Variants of a minibinder against a bacterial DUF503 domain-containing protein

The target was a DUF503 domain-containing protein from bacteria.

Target sequence: MVVGIARYELVLHAPQNLKEKRGIVRKILGRCRERFPISAAEVGCHDLWQRASIGVAVVVADEAEADSVFARIEEEIDRIGLAEVCDRETEFVHL

Starting binder sequence: SSRREAIEAEIDRLKGLRRRNGRGPKAARMSPEEMRREARRLLALAEALIAEPEVSPEDRDELEFIAGIFRQLLRALDREAARAAAQ

Computed backbone of the complex, before any changes:
Amino acid sequence: MVVGIARYELVLHAPQNLKEKRGIVRKILGRCRERFPISAAEVGCHDLWQRASIGVAVVVADEAEADSVFARIEEEIDRIGLAEVCDRETEFVHL
Amino acid sequence: SSRREAIEAEIDRLKGLRRRNGRGPKAARMSPEEMRREARRLLALAEALIAEPEVSPEDRDELEFIAGIFRQLLRALDREAARAAAQ
């Protein structure tokens, strides 16, 4: 049993202020929580308009299953079209 | 806050027990029931910290993320118990 943790660095498309940025981030997090059995939050870049760091965690059988979920989340973020994933870092904790 | 530090220390302790599993004394291995009990305790601590009136939005987001991890772990342990009971 594995806890997979991913951090996605996002470049956001054209928010006019922090309020709009937060609206975009909330939409991304809400969509991901709806489609995947994950914990998700904004974990960095809170004061930047055009950047957001989001954290995602999942408890699954192995690393391959976690990586599959993380890849599907990246695809979902791209489908929303409000942000671009510029980096993904992963960590695994084996239980 | 010192409570957040306490949660982080307990997570690190759980990681340390996991890393020693299979190489340490048998008593160092955490049973599913012990793991469930610790996850509940850490979830309750995280939820208590979230409820503090002075928690910043950024700190609340991080604590909710941590709490979400423990909720997922508890659900996974419940699924394992249900599967074992069905066999």
């Amino acid at each position: 049993m594995v806890v997979g943790i991913a951090r996605y660095e996002l470049v956001l498309h054209a928010p006019q202020n922090l309020k709009e940025k937060r609206g975009i981030v909330r939409k991304i997090l809400g969509r991901c929580r709806e489609r995947f059995p994950i914990s998700a939050a904004e974990v960095g870049c809170h004061d930047l308009w055009q950047r957001a760091s989001i954290g995602v965690a999942v408890v699954v059988a192995d690393e391959a299953e976690a990586d599959s979920v993380f890849a599907r989340i990246e695809e979902e973020i791209d489908r929303i079209g409000l942000a671009e994933v510029c980096d993904r870092e992963t960590e695994f904790v084996h239980l | 806050s010192s409570r957040r530090e306490a949660i982080e220390a307990e997570i690190d302790r759980l990681k340390g027990l996991r890393r020693r599993n299979g190489r340490g004394p048998k008593a160092a291995r955490m049973s599913p029931e012990e793991m469930r009990r610790e996850a509940r305790r850490l979830l309750a601590l995280a939820e208590a910290l979230i409820a503090e009136p002075e928690v910043s939005p950024e700190d609340r987001d991080e604590l909710e993320f941590i709490a979400g991890i423990f909720r997922q772990l508890l659900r996974a342990l419940d699924r394992e118990a249900a599967r074992a009971a069905a066999q």

All structures and effects on binding described here were predicted by computer, and none was measured in a laboratory.

Trial 1. The binder mutation D61A was expected to hurt binding. D61, on the binder's third helix, lay close to the target's E42, so alanine removed one of two neighboring negative charges. That would ordinarily relieve repulsion, but the mutant could not be placed on the target with confidence, and its contacts offer no explanation. The starting sequence remained the working design, the best so far and the basis for the next comparison.

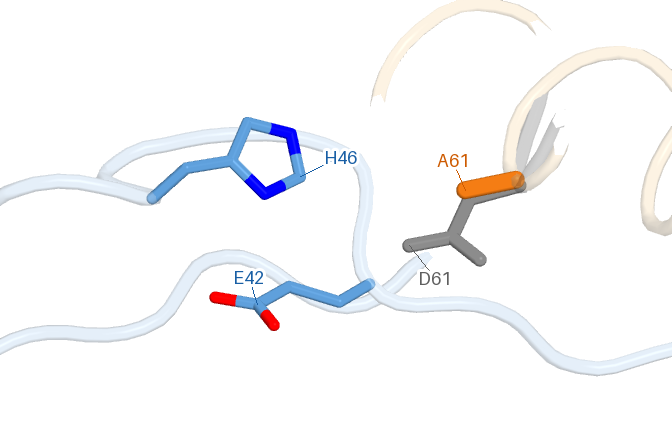
D61A with target residues E42 and H46, showing the old side chain in gray, the new one in orange and the target's residues in blue. Here and below, any dashes link polar atoms that lie close in one sampled model; the text counts only contacts that most of the models share.

Trial 2. The triple mutant R13G/S56D/I69A was predicted to bind worse. Neither R13, on the binder's first helix, nor S56, in one of its loops, had made lasting contact with the target, whereas I69 on the third helix had rested against the target's A57. The mutant had no reliable bound structure. Alanine may have left a gap over A57, and glycine may have loosened the first helix, but the three effects cannot be separated. None of the mutations was kept.

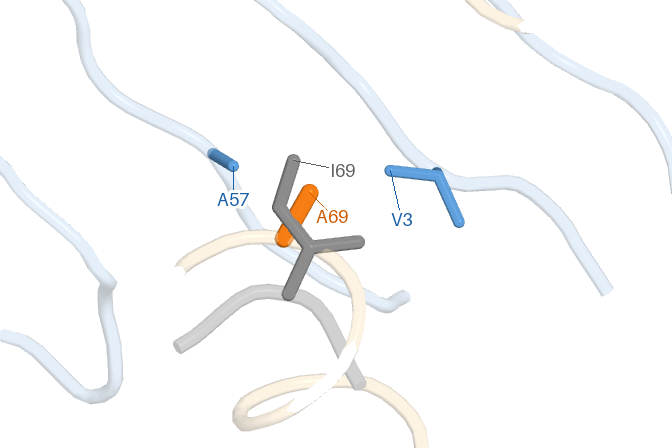
I69A with target residues V3 and A57.

Trial 3. For E62Y, the predicted effect was large and positive. Neither glutamate nor tyrosine held a steady contact with the target from this third-helix position, so direct contacts do not explain the gain. Elsewhere, the binder's K15 formed a salt bridge with the target's E91, while the binder's L73 stopped packing against the target's M1. Exchanging a negative charge for a neutral ring may have let the binder settle a little differently. The E62Y variant became the working design.

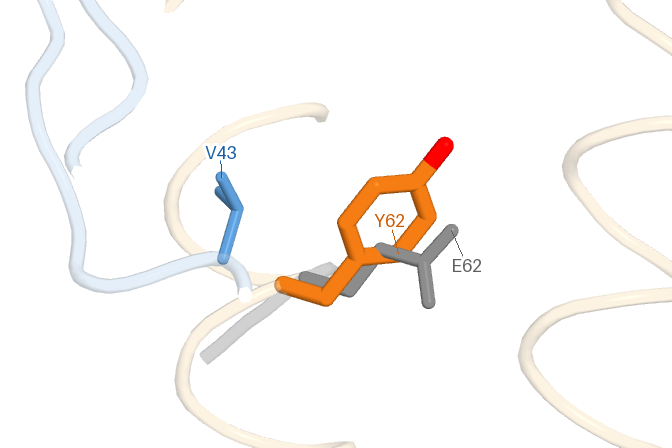
E62Y with target residue V43.

Trial 4. Q72G was predicted to destabilize the complex. The glutamine, on the third helix, had lain against the target's I38 and V59 and formed hydrogen bonds to the backbone of its A57 and V59. Glycine kept only a faint contact with V59. The loss probably came from emptying this patch, perhaps compounded by glycine's poor tendency to form a helix. The working design was unchanged.

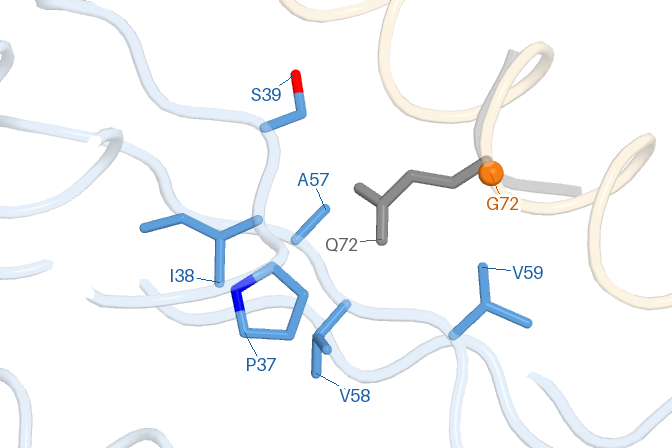
Q72G with target residues P37, I38, S39, A57, V58 and V59.

Trial 5. The R60P variant was predicted to bind far worse. Neither residue made a persistent contact with the target, which points to a cause within the binder. Proline restricts the backbone and lacks the amide hydrogen used in helical hydrogen bonds. It may therefore have distorted the early part of the third helix, which supplied much of the interface. R60 was retained.

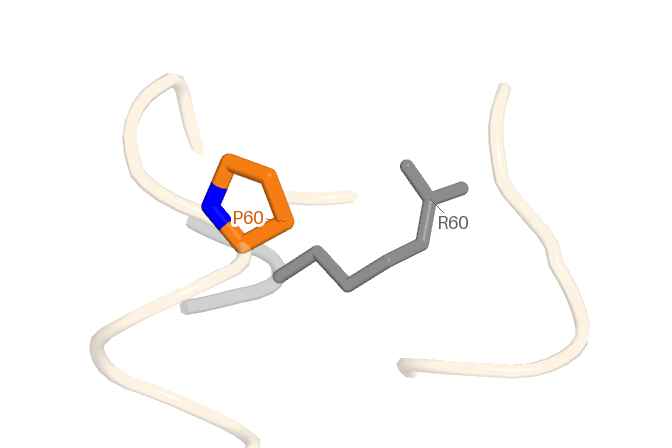
R60P, with no target residue near enough to be drawn.

Trial 6. L73V left predicted binding about the same. The leucine, on the third helix, had only grazed the target's M1, V59 and L95, and the shorter valine sat against L95. The binder's M35 also came to rest on L95, and its A76 on the target's M1. These additional nonpolar contacts brought no clear benefit, a reminder that a new contact need not improve a model. The mutation was not carried forward.

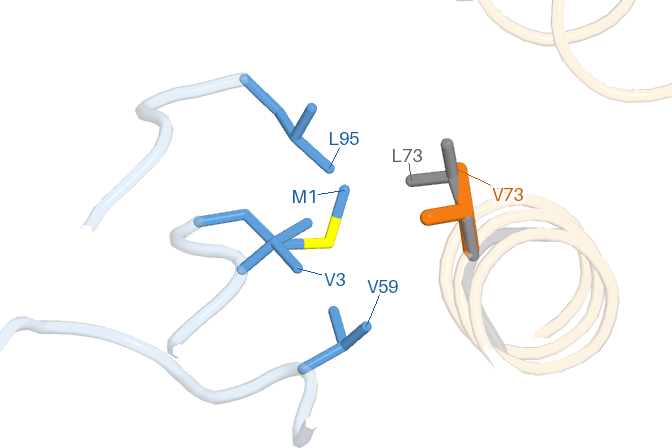
L73V with target residues M1, V3, V59 and L95.

Trial 7. The predicted effect of E58D was neutral. On the binder's third helix, glutamate and aspartate both leaned against H46 in a target loop. The mutation shortened the side chain by one carbon while preserving its charge and its partner, which suggests that exact reach mattered little here. The working design kept E58.

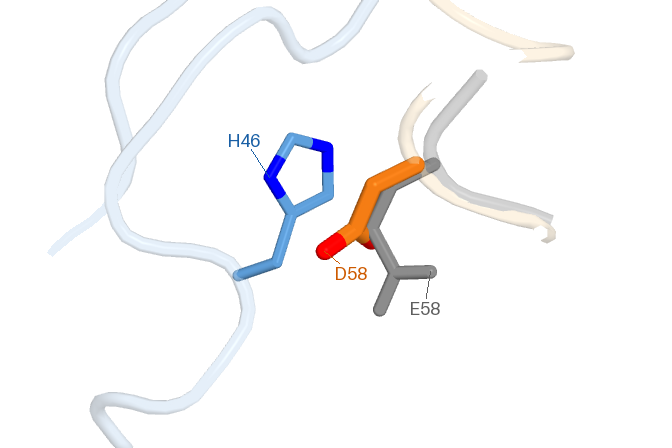
E58D with target residue H46.

Trial 8. Q72M was predicted to stabilize the complex. Methionine gave up the glutamine's hydrogen bonds to the target backbone, but it kept the packing against the target's I38 and V59 and extended it to S39 and A57. A flexible, nonpolar side chain plausibly suited this largely hydrophobic patch better than an amide, which must shed water to make its hydrogen bonds. Together with Q72G, the result suggests that filling the site mattered more than bonding to its backbone. Q72M joined E62Y in the working design.

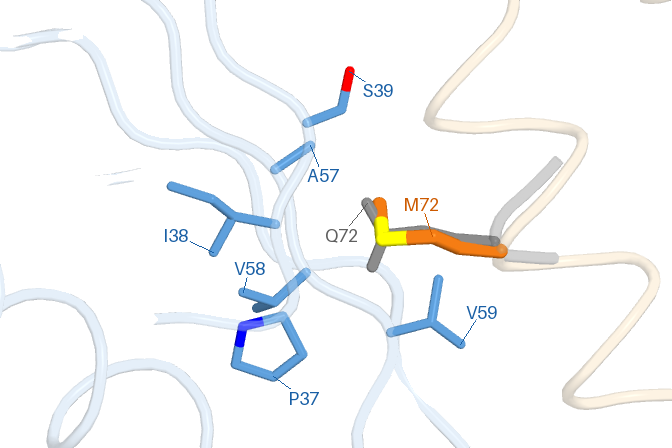
Q72M with target residues P37, I38, S39, A57, V58 and V59.

Trial 9. A76Y was expected neither to help nor to hurt. The alanine, farther along the third helix, had just brushed the target's M1 and V59. Tyrosine lay against both and reached the target's V60 as well. The ring covered more nonpolar surface, and the contacts do not show why this brought no advantage. The mutation was set aside.

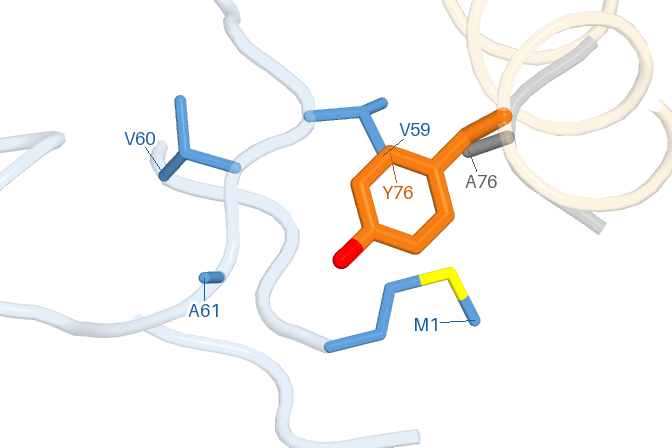
A76Y with target residues M1, V59, V60 and A61.

Trial 10. L73V, now made alongside M72, again produced no appreciable change in predicted binding. In this background both leucine and valine rested on the target's L95, so one branched hydrophobic residue apparently stood in for the other. The binder's Y62 also gained packing against the target's V43, without evident benefit. The working design stayed as it was.

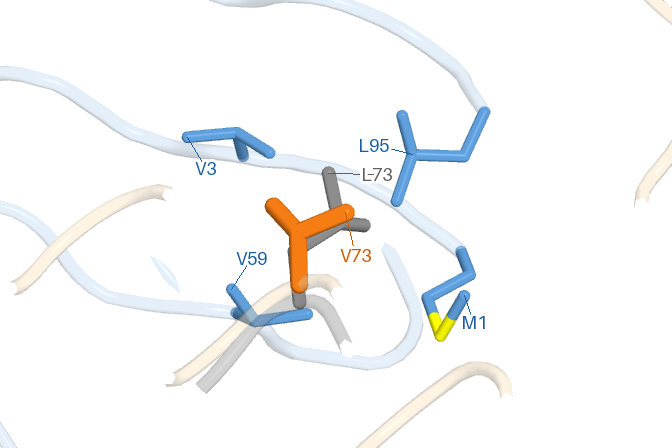
L73V with M1, V3, V59 and L95 of the target.

Trial 11. F65M was expected to hurt binding severely. F65, on the third helix, had spread across the target's strands, contacting S39, A40, A41, V43, G55, V56 and A57 and making a backbone hydrogen bond to S39. Methionine preserved that bond and much of the packing but lost V56 and A57. Glycine, alanine and serine leave room on a sheet surface, and a broad, rigid ring probably filled that room better than a narrow, flexible chain. F65 was retained.

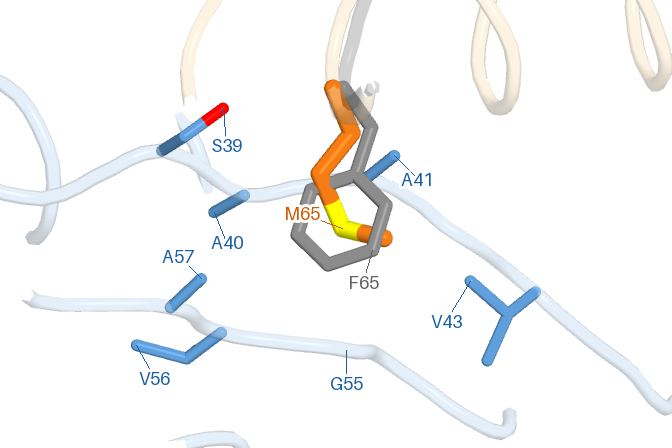
F65M with target residues S39, A40, A41, V43, G55, V56 and A57.

Trial 12. With I69H, the predicted effect was strongly negative. Isoleucine had been seated on the target's A57, and the histidine variant gave no trustworthy binding arrangement. A polar ring may have fitted poorly where an aliphatic side chain had met a small nonpolar residue. The outcome also agreed with the loss in trial 2, although I69A was not isolated there. The working design kept I69.

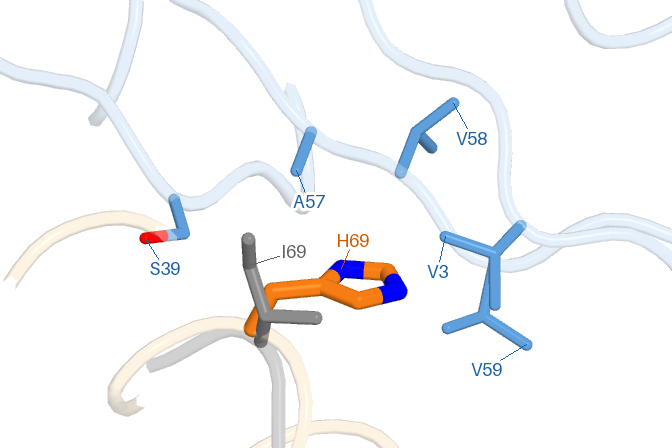
I69H with target residues V3, S39, A57, V58 and V59.

Trial 13. The L73F variant was predicted to bind worse. Phenylalanine contacted the target's L95 just as leucine had, so no lost partner accounts for the result. Since the smaller valine was tolerated, one reasonable inference is that an aromatic ring was too bulky or too rigid for this position. The mutation was dropped.

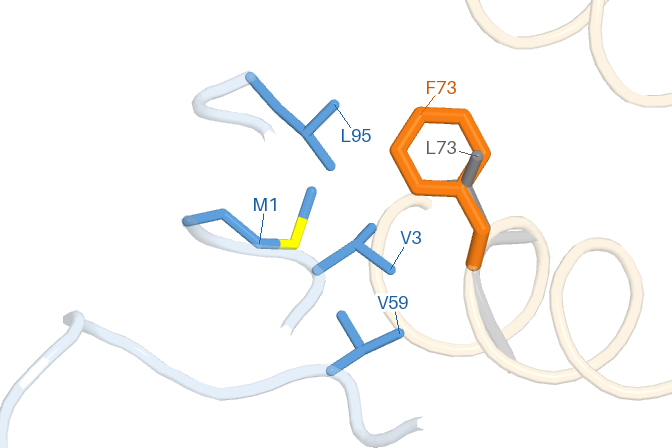
L73F with target residues M1, V3, V59 and L95.

Trial 14. The combination M35T/L73V/A76Y was expected to help binding. On the binder's second helix, T35 packed against the target's L95, which M35 had only skimmed. The binder's V73 contacted the target's M1, whereas L73 had contacted L95, and Y76 replaced alanine's light touch with packing against the target's M1, V59 and V60. The binder's K15 also gained contact with the target's V93. L73V and A76Y had each been neutral alone, and M35T was never tried alone, so the gain could have come from threonine or from the way the residues fitted together. All three mutations entered the working design.

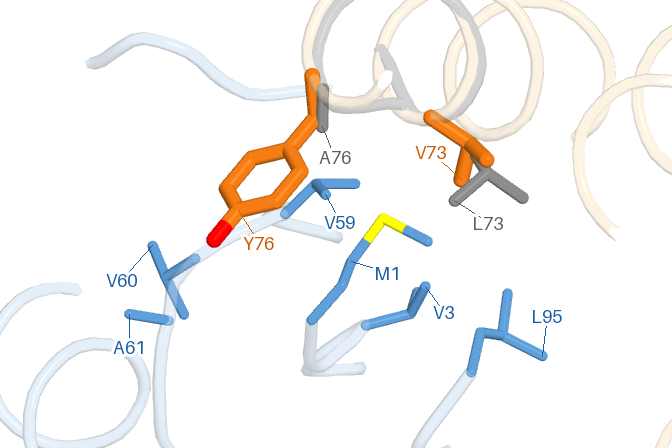
L73V and A76Y with target residues M1, V3, V59, V60, A61 and L95.

Trial 15. A51E/Y62D/I69V was predicted to destabilize the complex greatly. Position 51, on the binder's second helix, had no lasting target contact before or after. The binder's Y62 had lightly touched the target's V43, and D62 grazed both V43 and E42, bringing like charges together. The binder's V69 traded isoleucine's packing on the target's A57 for glancing contacts with V3, S39, A57 and V59. On the first helix, K15 lost its salt bridge to the target's E91 and its contact with V93, and R18 lost the target's H94. Both an acid at position 62 and looser packing at position 69 are plausible causes given earlier trials, but neither was isolated here. The combination was rejected.

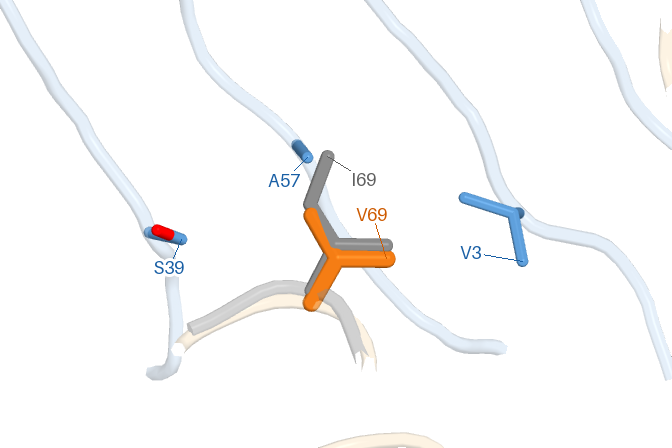
I69V with target residues V3, S39 and A57.

Trial 16. Y76W was predicted to bind about as well as the working design. Tryptophan kept the tyrosine's contacts with the target's M1, V59 and V60 and added its A61, while the binder's V73 gained contact with the target's L95. As in trial 9, enlarging residue 76 widened its footprint without a clear predicted benefit. Y76 was retained.

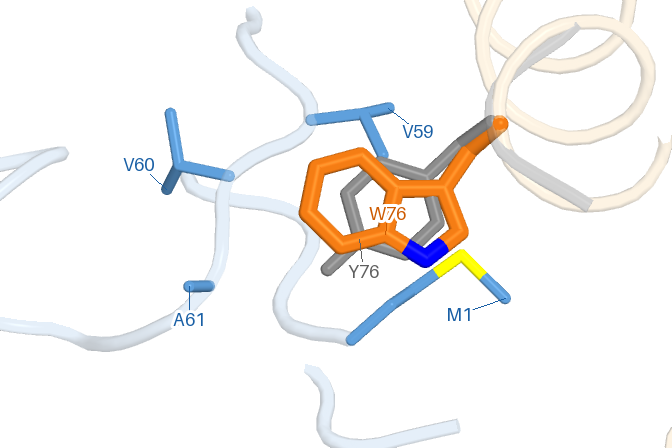
Y76W with target residues M1, V59, V60 and A61.

The best design overall came from trial 14. It differed from the starting sequence by M35T/E62Y/Q72M/L73V/A76Y and was predicted to bind far better, with a confidently modelled interface.

Final binder sequence: SSRREAIEAEIDRLKGLRRRNGRGPKAARMSPEETRREARRLLALAEALIAEPEVSPEDRDYLEFIAGIFRMVLRYLDREAARAAAQ

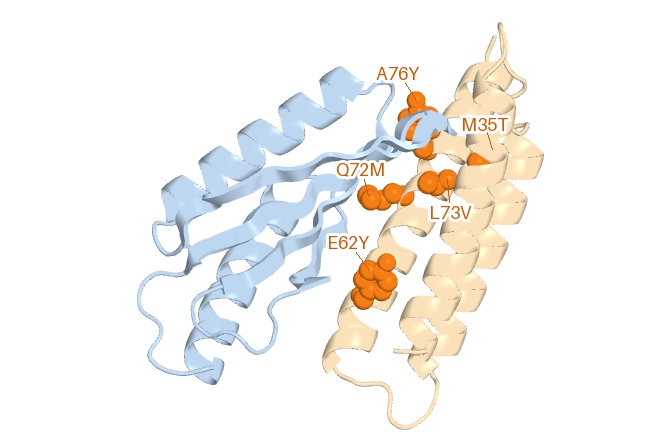
The whole final complex, with the target in pale blue, the binder in pale orange and the side chains that differ from the start as orange spheres.

For this target, the predictions favored a helix that laid well-fitted nonpolar side chains across the strands, centered on binder positions 65, 69 and 72. Position 65 favored phenylalanine over methionine, covering the target's S39 to A41, V43 and G55 to A57. Position 69 favored isoleucine against the target's A57. Position 72 favored methionine against the target's I38, S39, A57 and V59, even at the cost of hydrogen bonds.

Around that center, the predictions favored the binder's T35, V73 and Y76 as a set, facing the target's L95, M1, V59 and V60, with the binder's L77 also resting on M1. Tryptophan served about as well at position 76, and either acidic residue served at position 58 beside the target's H46. Tyrosine was strongly preferred to glutamate at position 62 despite making little direct contact. On the binder's first helix, R4 hydrogen-bonded to the backbone of the target's V43, K15 paired with its E91 and lay against V93, and R18 contacted V93 and H94, although none of these three binder positions was varied.

The predictions argued against histidine at binder position 69, glycine at 72, phenylalanine at 73 and proline at 60, and they suggested avoiding a negative charge at 62. They also favored keeping the binder's D61 over alanine, despite the like charge of the target's E42 nearby.